Student: The target is an AsnC family protein from Palleronia.

Target sequence: MMNCVFIHLRCRPGSTYRVADALALKELHSELYSTSGDWDLLMKVYIPEGQDVGRFINDNFLDIEDIERSLTTLTFKAF

Starting antibody Fv: VH: QVQLQQSGAEVKKPGSSVKVSCKASGGTFSKTLISWVRQAPGQGLEWMGGIAPKFGRTNYAQKFQGRVTITADESTSTAYMELSSLRSEDTAVYYCAQLSYFSFERSYWGKGTLVTVSS VL: SYVLTQPPSASGTPGQRVAISCSGSNSNSGFPSVHWYQQLPGAAPKLLIYSFDDRASGVPDRFSGSNSGTSASLAISRLQSEDEADYYCAAWFYNKKAKVFGGGTKVTVL

In silico complex, binder last:
């Protein structure tokens, strides 16, 4: 079973599409949204069961320098 | 819907180069990923590389590094794949494919371009 | 380099369920994301499943994907004659910065 997580990203001003460009080339997310409010992007990612979620995200997504903050929301069941 | 129109079939000699075009219509080109995938006769699919056209960021498969160049022209909504130093084993159908940054549920493929390398 | 292994063929009769496996030679933390493609005879590939189990737009619900951590599976329920095609899995291998396709599975409807 795969763990579904949602990752909010706050990007350096003016860089949101540059960050989206870098994420798209990785082809790791299921869905990616531009959002309003305190966050600039919302990303849906499936993570292999048994994998350290924090390490997976750090190793795969956080090498993008224009990301200022992130917030990961774990999920347990979809309805 | 997006449609991808690829350039026509080509016959090339060993050692030459080929440049295949992929023109997108019916969508926003700058918020997409364009990938190039080839298929030799009777064989499976082989990823060559891709480009995010807005900023020109590319990735290439190591096998093709140094021989492949992928580019995009946002003003014409066209991506290009150029393969140099052609060999007979480069004979294949070359496909372009487009994915949106924001929703991978919609994916579009060109019909393919046959490149034949023979002496 | 990393390899995705699929059975070369699978078959079933109309109405049956057929499943196709996709396993990686590097199975440490599994695949970061697995996509499934259908290629009908003489046609370009078409995305069926992205990110293990999400169906692409317009794909019938009889196509489903799953993952067991070290392998992925595509299932075709209520098999129909038009499902006769080649099926490929694919994944991005971050350490190689490359997308890899499996060798393909020819599905025959008997």
């Amino acid at each position: 079973m795969m763990n579904c997580v949602f990752i909010h990203l706050r990007c350096r001003p003016g860089s949101t599409y540059r960050v989206a460009d870098a994420l798209a080339l990785k082809e790791l997310h299921s869905e990616l949204y531009s959002t309003s409010g305190d966050w600039d992007l919302l990303m849906k990612v499936y993570i292999p069961e048994g994998q350290d979620v924090g390490r997976f995200i750090n190793d795969n997504f956080l090498d993008i320098e224009d990301i200022e903050r992130s917030l990961t929301t774990l999920t347990f069941k979809a309805f | 819907q997006v449609q991808l129109q690829q350039s026509g079939a080509e016959v090339k000699k060993p050692g030459s180069s080929v440049k295949v075009s992929c023109k997108a219509s019916g969508g926003t080109f700058s918020k997409t990923l364009i990938s190039w995938v080839r298929q030799a006769p009777g064989q499976g699919l082989e990823w060559m590389g891709g480009i995010a056209p807005k900023f020109g960021r590319t990735n290439y498969a190591q096998k093709f590094q140094g021989r492949v160049t992928i580019t995009a022209d946002e003003s014409t909504s066209t991506a290009y794949m150029e393969l140099s130093s052609l060999r007979s084993e480069d004979t294949a159908v070359y496909y372009c494919a487009q994915l949106s940054y924001f929703s991978f549920e919609r994916s579009y493929w060109g019909k393919g371009t046959l490149v034949t390398v023979s002496s | 380099s990393y390899v995705l292994t699929q059975p070369p063929s699978a078959s079933g009769t109309p109405g049956q369920r057929v499943a196709i496996s996709c396993s990686g030679s590097n199975s440490n933390s599994g695949f970061p994301s697995v996509h499934w493609y259908q290629q009908l005879p003489g046609a370009a590939p078409k995305l069926l499943i992205y990110s293990f189990d999400d169906r692409a737009s317009g794909v019938p619900d009889r196509f489903s994907g799953s993952n067991s951590g070290t392998s992925a599976s595509l299932a075709i329920s209520r098999l129909q004659s038009e499902d006769e095609a080649d099926y490929y899995c694919a994944a991005w291998f971050y350490n190689k910065k490359a997308k890899v396709f499996g060798g393909g599975t020819k599905v025959t409807v008997l």

Tutor: Every structure and outcome here is a model's prediction, plausible but untested by experiment.

Student: Numbering sequentially along the heavy chain (HC) and light chain (LC), the first trial is HC p.Phe102Gly + LC p.Lys99Arg. What happens?

Tutor: The start has no reliable pose, so the old contacts are unknown. The variant is a better predicted binder and becomes the running best. HC Gly102 forms a backbone-to-backbone hydrogen bond with target Leu32, and LC Arg99 a salt bridge with target Glu27. Either swap could help anchor the antibody.

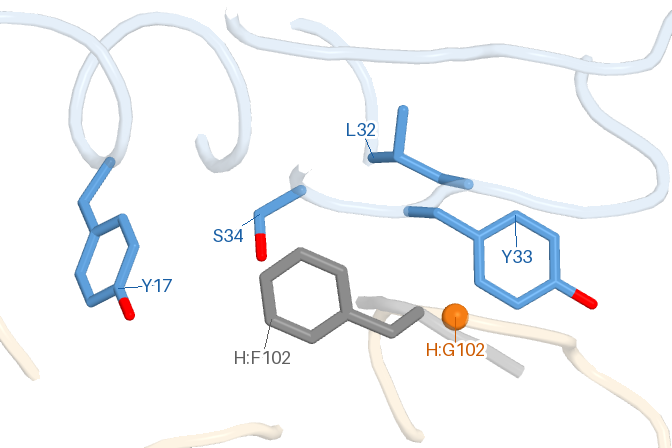
HC p.Phe102Gly near target Tyr17, Leu32 and Tyr33, with the old side chain gray, the new orange and target residues blue. Only one of the repeated predictions is pictured each time, with dashes for its possible hydrogen bonds; the discussion ignores those that don't recur across predictions.

Student: What about HC p.Tyr101His + LC p.Ser29Asn? HC Tyr101 lies against target Ala20 and Ala24 and hydrogen-bonds to Asp21 and, through backbone, His29. LC Ser29 touches target Arg55 and hydrogen-bonds to Asp59.

Tutor: Predicted affinity falls sharply, and the pair is dropped. No dependable pose remains to show which swap is responsible.

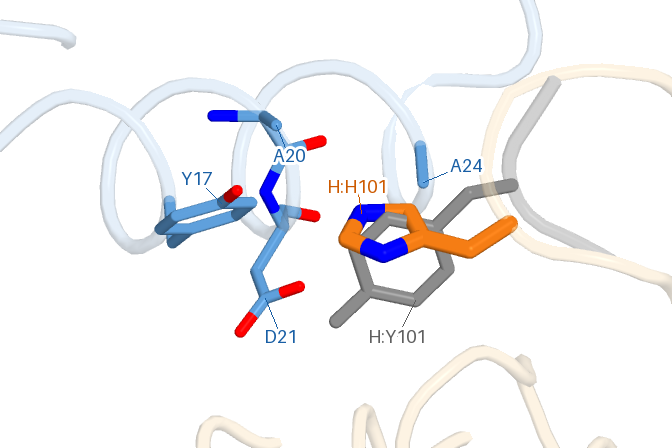
HC p.Tyr101His near target Ala20, Asp21 and Ala24.

Student: HC Ile51 only grazes target Leu25. How does HC p.Ile51Tyr fare?

Tutor: It is expected to be a much weaker binder and is discarded. The pose becomes uncertain, which so faint a contact doesn't explain. Perhaps tyrosine disturbs the antibody's own packing.

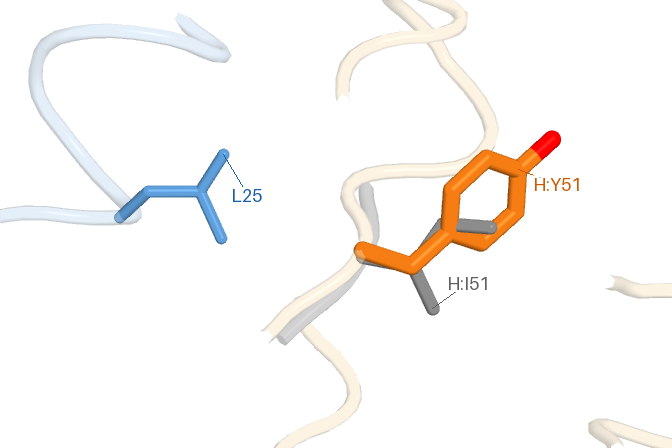
HC p.Ile51Tyr, laid onto the earlier pose, beside target Leu25.

Student: And LC p.Pro32Gln + LC p.Ser33Gly? The proline brushes target Leu28, Phe56 and Asn60, and the serine rests on Leu28.

Tutor: The pair is computed to be favorable and is kept. LC Gln32 hydrogen-bonds to target Gln51 and Asn60 and lies against Phe56, while LC Gly33 makes little contact. LC Trp92 also bonds to target Asn60, though LC Ser29 loses its contacts. The new hydrogen bonds may outweigh that loss, but neither swap is isolated.

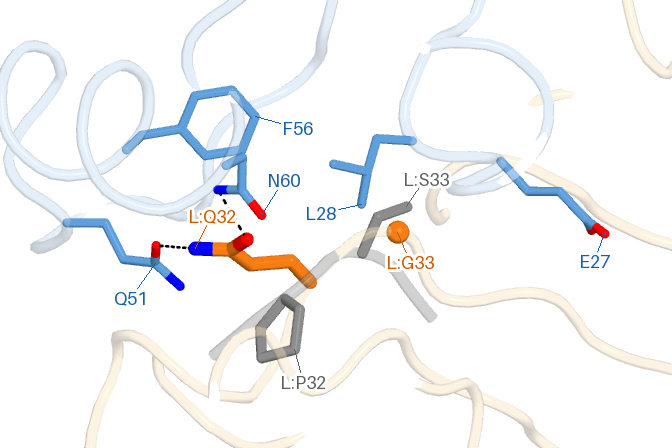
LC p.Pro32Gln + LC p.Ser33Gly near target Leu28, Gln51, Phe56 and Asn60.

Student: LC Asp53 sits against target Met2. What does LC p.Asp53Ile do?

Tutor: Predicted affinity rises greatly, giving a new running best. The isoleucine contacts both target Met2 and Tyr46. A branched hydrocarbon probably suits these greasy neighbors better than a carboxylate, which is costly to strip of water.

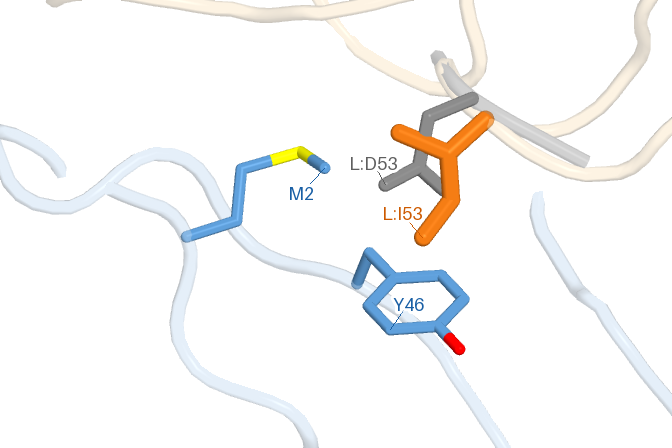
LC p.Asp53Ile beside target Met2 and Tyr46.

Student: Next is LC p.Gln32Pro + LC p.Ile53Ser. The glutamine bonds to target Gln51 and Asn60, and the isoleucine covers Met2 and Tyr46.

Tutor: This is a poorer predicted binder, so glutamine and isoleucine stay. Proline touches target Leu28, Phe56 and Asn60 but cannot donate hydrogen bonds, and serine hardly reaches Met2 or Tyr46. Both losses plausibly contribute.

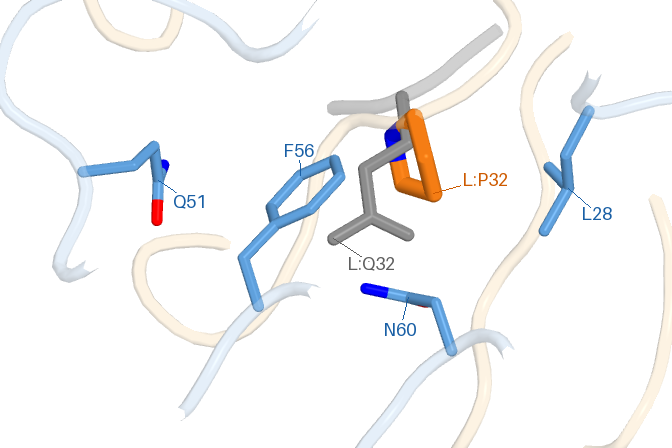
LC p.Gln32Pro near target Leu28, Gln51, Phe56 and Asn60.

Student: LC Phe52 leans on target Met2 and Pro48. What about LC p.Phe52His?

Tutor: Predicted affinity is essentially unchanged, and phenylalanine stays. Histidine keeps both contacts and adds target Tyr46, while LC Gln32 loses its bond to target Asn60. Either flat ring seems to serve.

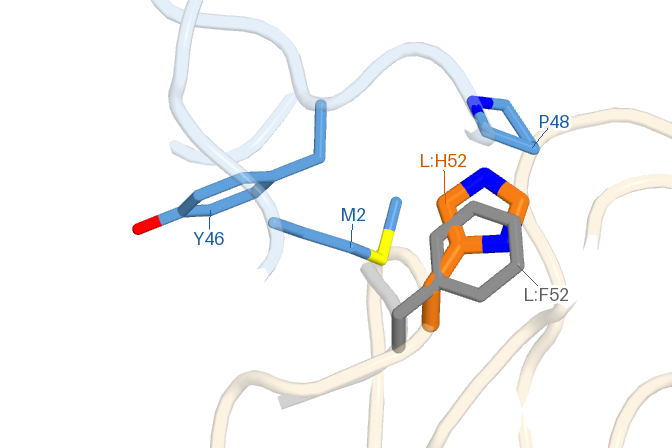
LC p.Phe52His beside target Met2, Tyr46 and Pro48.

Student: HC Gly102 has its backbone bond to target Leu32. How does HC p.Gly102Arg compare?

Tutor: It is computed to be about neutral, so glycine remains. Arginine preserves the bond and adds contact with target Tyr33. This position apparently works through its backbone and has room for a flexible side chain.

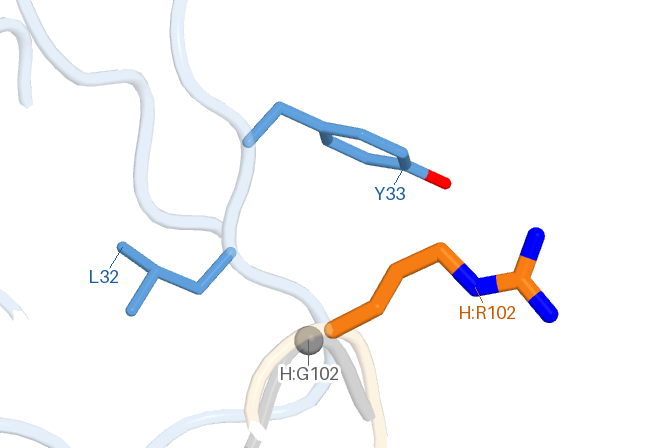
HC p.Gly102Arg beside target Leu32 and Tyr33.

Student: Then HC p.Gly50Phe + HC p.Gly102Ile? HC Gly50 skims target Leu25, and HC Gly102 bonds to target Leu32.

Tutor: The pair is computed to be strongly unfavorable and is set aside. The phenylalanine meets target Leu25 and the backbone bond survives, so these contacts don't explain the result. The ring may crowd the antibody, or branched isoleucine may strain its loop.

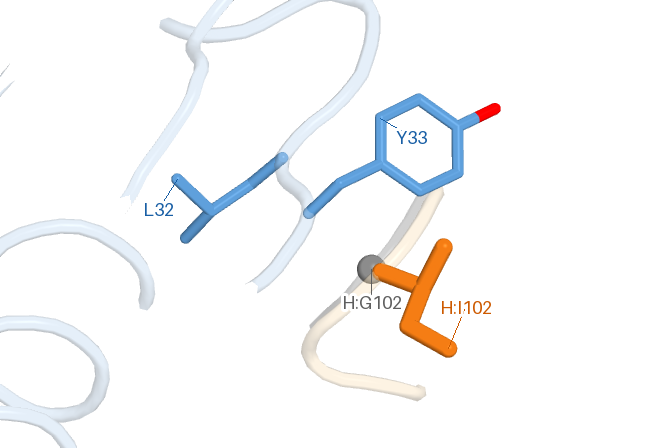
HC p.Gly102Ile beside target Leu32 and Tyr33.

Student: What of HC p.Leu33Asp + HC p.Tyr101Glu? The leucine contacts target Ala24, Leu25 and Glu27, and the tyrosine lies along Ala20, Asp21 and Ala24.

Tutor: The result is a far poorer predicted binder, with no trustworthy pose, and is not kept. Both swaps bring negative charge toward a hydrophobic patch flanked by target Asp21 and Glu27, so repulsion and lost packing are likely causes.

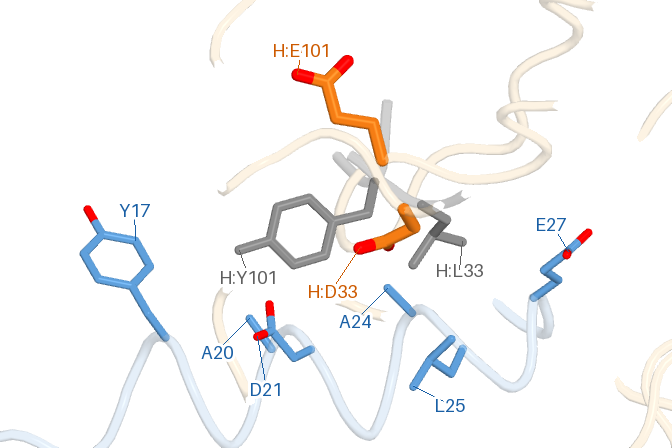
HC p.Leu33Asp + HC p.Tyr101Glu, laid onto the earlier pose, near target Asp21, Ala24, Leu25 and Glu27.

Student: LC Gly33 has only faint contact with target Glu27 and Leu28. What follows from LC p.Gly33Leu?

Tutor: Predicted affinity drops steeply, so glycine stays. Leucine reaches target Leu28 and Phe56, but LC Phe31 and Gln32 lose their hydrogen bonds to target Gln51, and the glutamine leaves Phe56. The added bulk probably displaces the loop.

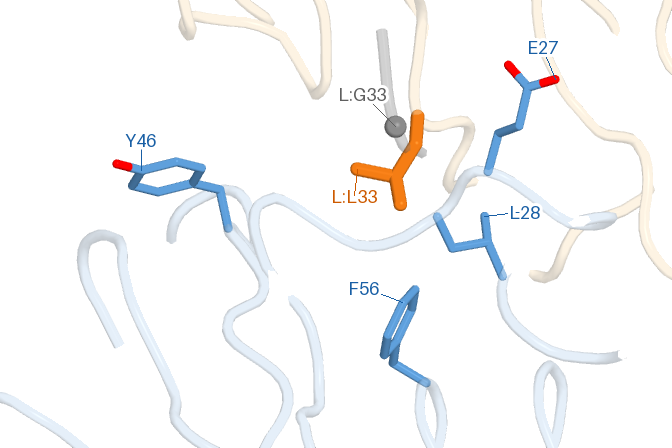
LC p.Gly33Leu among target Glu27, Leu28, Tyr46 and Phe56.

Student: And HC p.Tyr101Arg + LC p.Gly33Tyr? The existing tyrosine bonds to target Asp21 and His29, and the glycine just brushes Glu27 and Leu28.

Tutor: This is expected to be a far weaker binder, and the running best stands. HC Arg101 forms a salt bridge with target Asp21, and LC Tyr33 contacts target Leu28, Tyr46 and Phe56. Yet LC Gln32 loses both hydrogen bonds. That echoes the leucine trial and suggests crowding at LC 33, though the arginine may contribute.

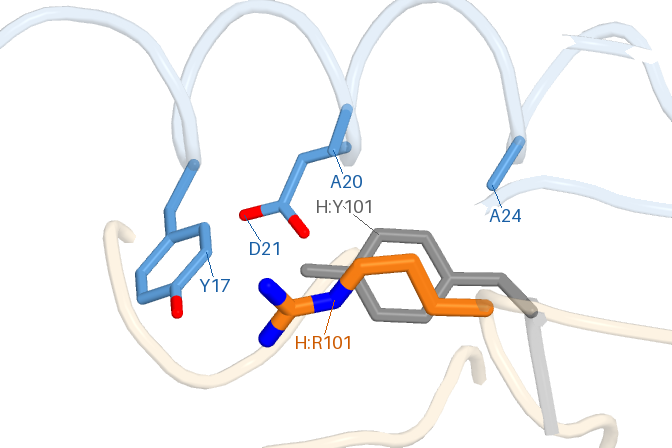
HC p.Tyr101Arg near target Ala20, Asp21 and Ala24.

Student: How about LC p.Gly33Glu + LC p.Ser51Gly? The glycine is near target Glu27 and Leu28, and the serine touches Ser30.

Tutor: They are computed to be highly unfavorable, and neither is retained. The pose is unreliable. Glutamate may add both bulk and repulsion beside target Glu27, while removing the serine may cost packing.

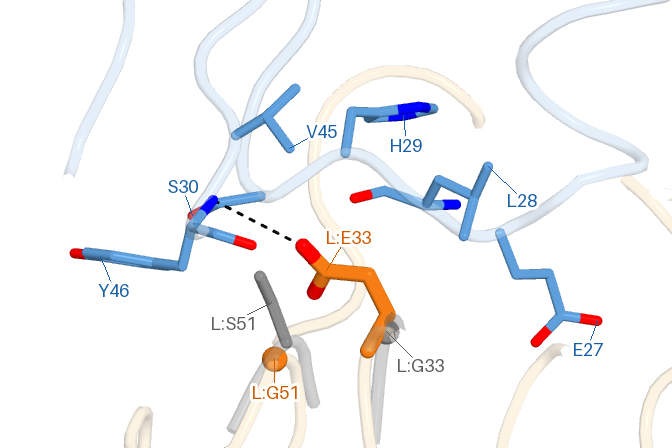
LC p.Gly33Glu + LC p.Ser51Gly near target Glu27, Leu28, Ser30 and Tyr46.

Student: What about HC p.Tyr101Leu + LC p.Ser51Val? The tyrosine touches target Ala20, Asp21, Ala24 and His29, and the serine touches Ser30.

Tutor: Predicted affinity rises, and this becomes the running best. HC Leu101 keeps target Ala24 and the backbone bond to His29 but gives up Ala20 and Asp21. LC Val51 nestles among target Leu28, His29, Ser30 and Tyr46, and LC Asp54 gains a hydrogen bond to target Tyr46. The bonds to target Asn60 disappear. Fuller packing around the valine may compensate, though the swaps cannot be credited separately.

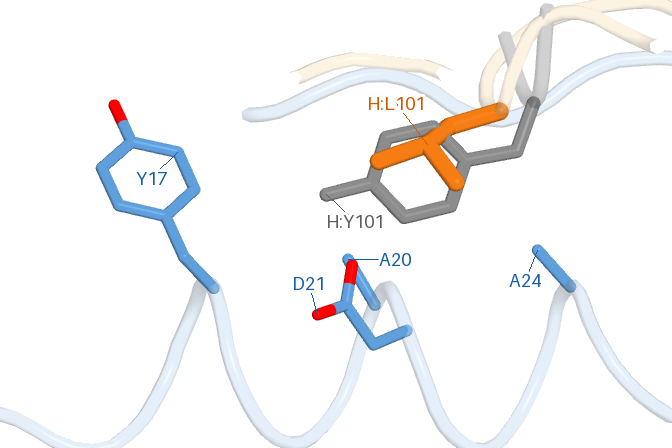
HC p.Tyr101Leu near target Ala20, Asp21 and Ala24.

Student: And LC p.Ser29Thr + LC p.Arg99Gly? The serine has no lasting target contact. The arginine forms a salt bridge with target Glu27 and bonds to the backbone of Lys26 and Glu27.

Tutor: The variant is a much poorer predicted binder and is rejected. No credible pose remains. Losing the arginine's network is the likelier cause, although the other swap at LC 29 also accompanied a lost pose.

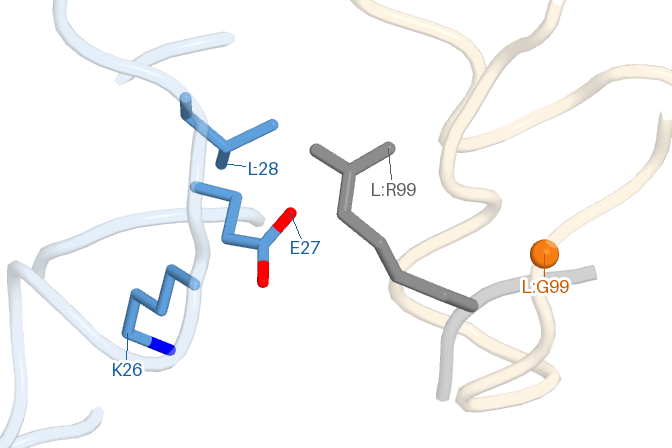
LC p.Arg99Gly beside target Lys26, Glu27 and Leu28.

Student: Which design is best overall?

Tutor: The one carrying HC p.Tyr101Leu + HC p.Phe102Gly + LC p.Pro32Gln + LC p.Ser33Gly + LC p.Ser51Val + LC p.Asp53Ile + LC p.Lys99Arg. It has a confidently modelled interface and is expected to be a far stronger binder than the start.

Its sequence: VH: QVQLQQSGAEVKKPGSSVKVSCKASGGTFSKTLISWVRQAPGQGLEWMGGIAPKFGRTNYAQKFQGRVTITADESTSTAYMELSSLRSEDTAVYYCAQLSLGSFERSYWGKGTLVTVSS VL: SYVLTQPPSASGTPGQRVAISCSGSNSNSGFQGVHWYQQLPGAAPKLLIYVFIDRASGVPDRFSGSNSGTSASLAISRLQSEDEADYYCAAWFYNKKARVFGGGTKVTVL

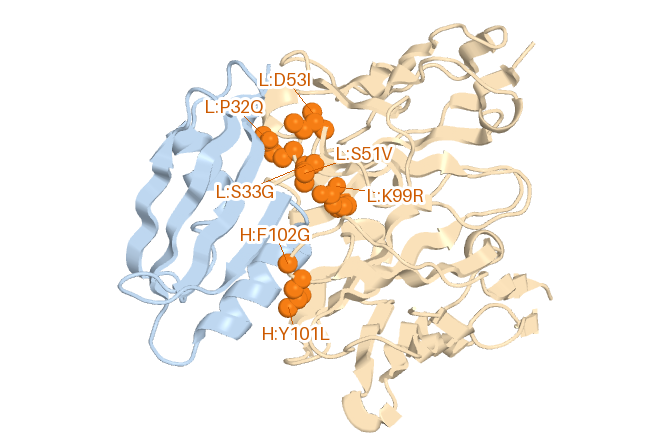
The whole final complex, with the target pale blue, the binder pale orange and side chains that differ from the start as orange spheres.

Student: So what does this target want from a binder?

Tutor: The predictions favor hydrophobic cover on two patches. Target Met2, Tyr46 and Pro48 take isoleucine at LC 53, the clearest single gain, and a ring at LC 52, with LC Val51 alongside. Target Ala24 and Leu25 are covered by HC Leu33, with HC Leu101 also on Ala24.

Between these patches, target Glu27 pairs with LC Arg99 and His35, while HC 101 and 102 make backbone hydrogen bonds to target His29 and Leu32. Glycine or arginine serves at HC 102. LC Gln32 supplies a polar partner for target Gln51.

The predictions disfavor bulk at LC 33 and tyrosine at HC 51. Less certainly, since those swaps came in pairs, they argue against a ring at HC 50, acidic side chains facing target Asp21 or Glu27, and removing LC Arg99.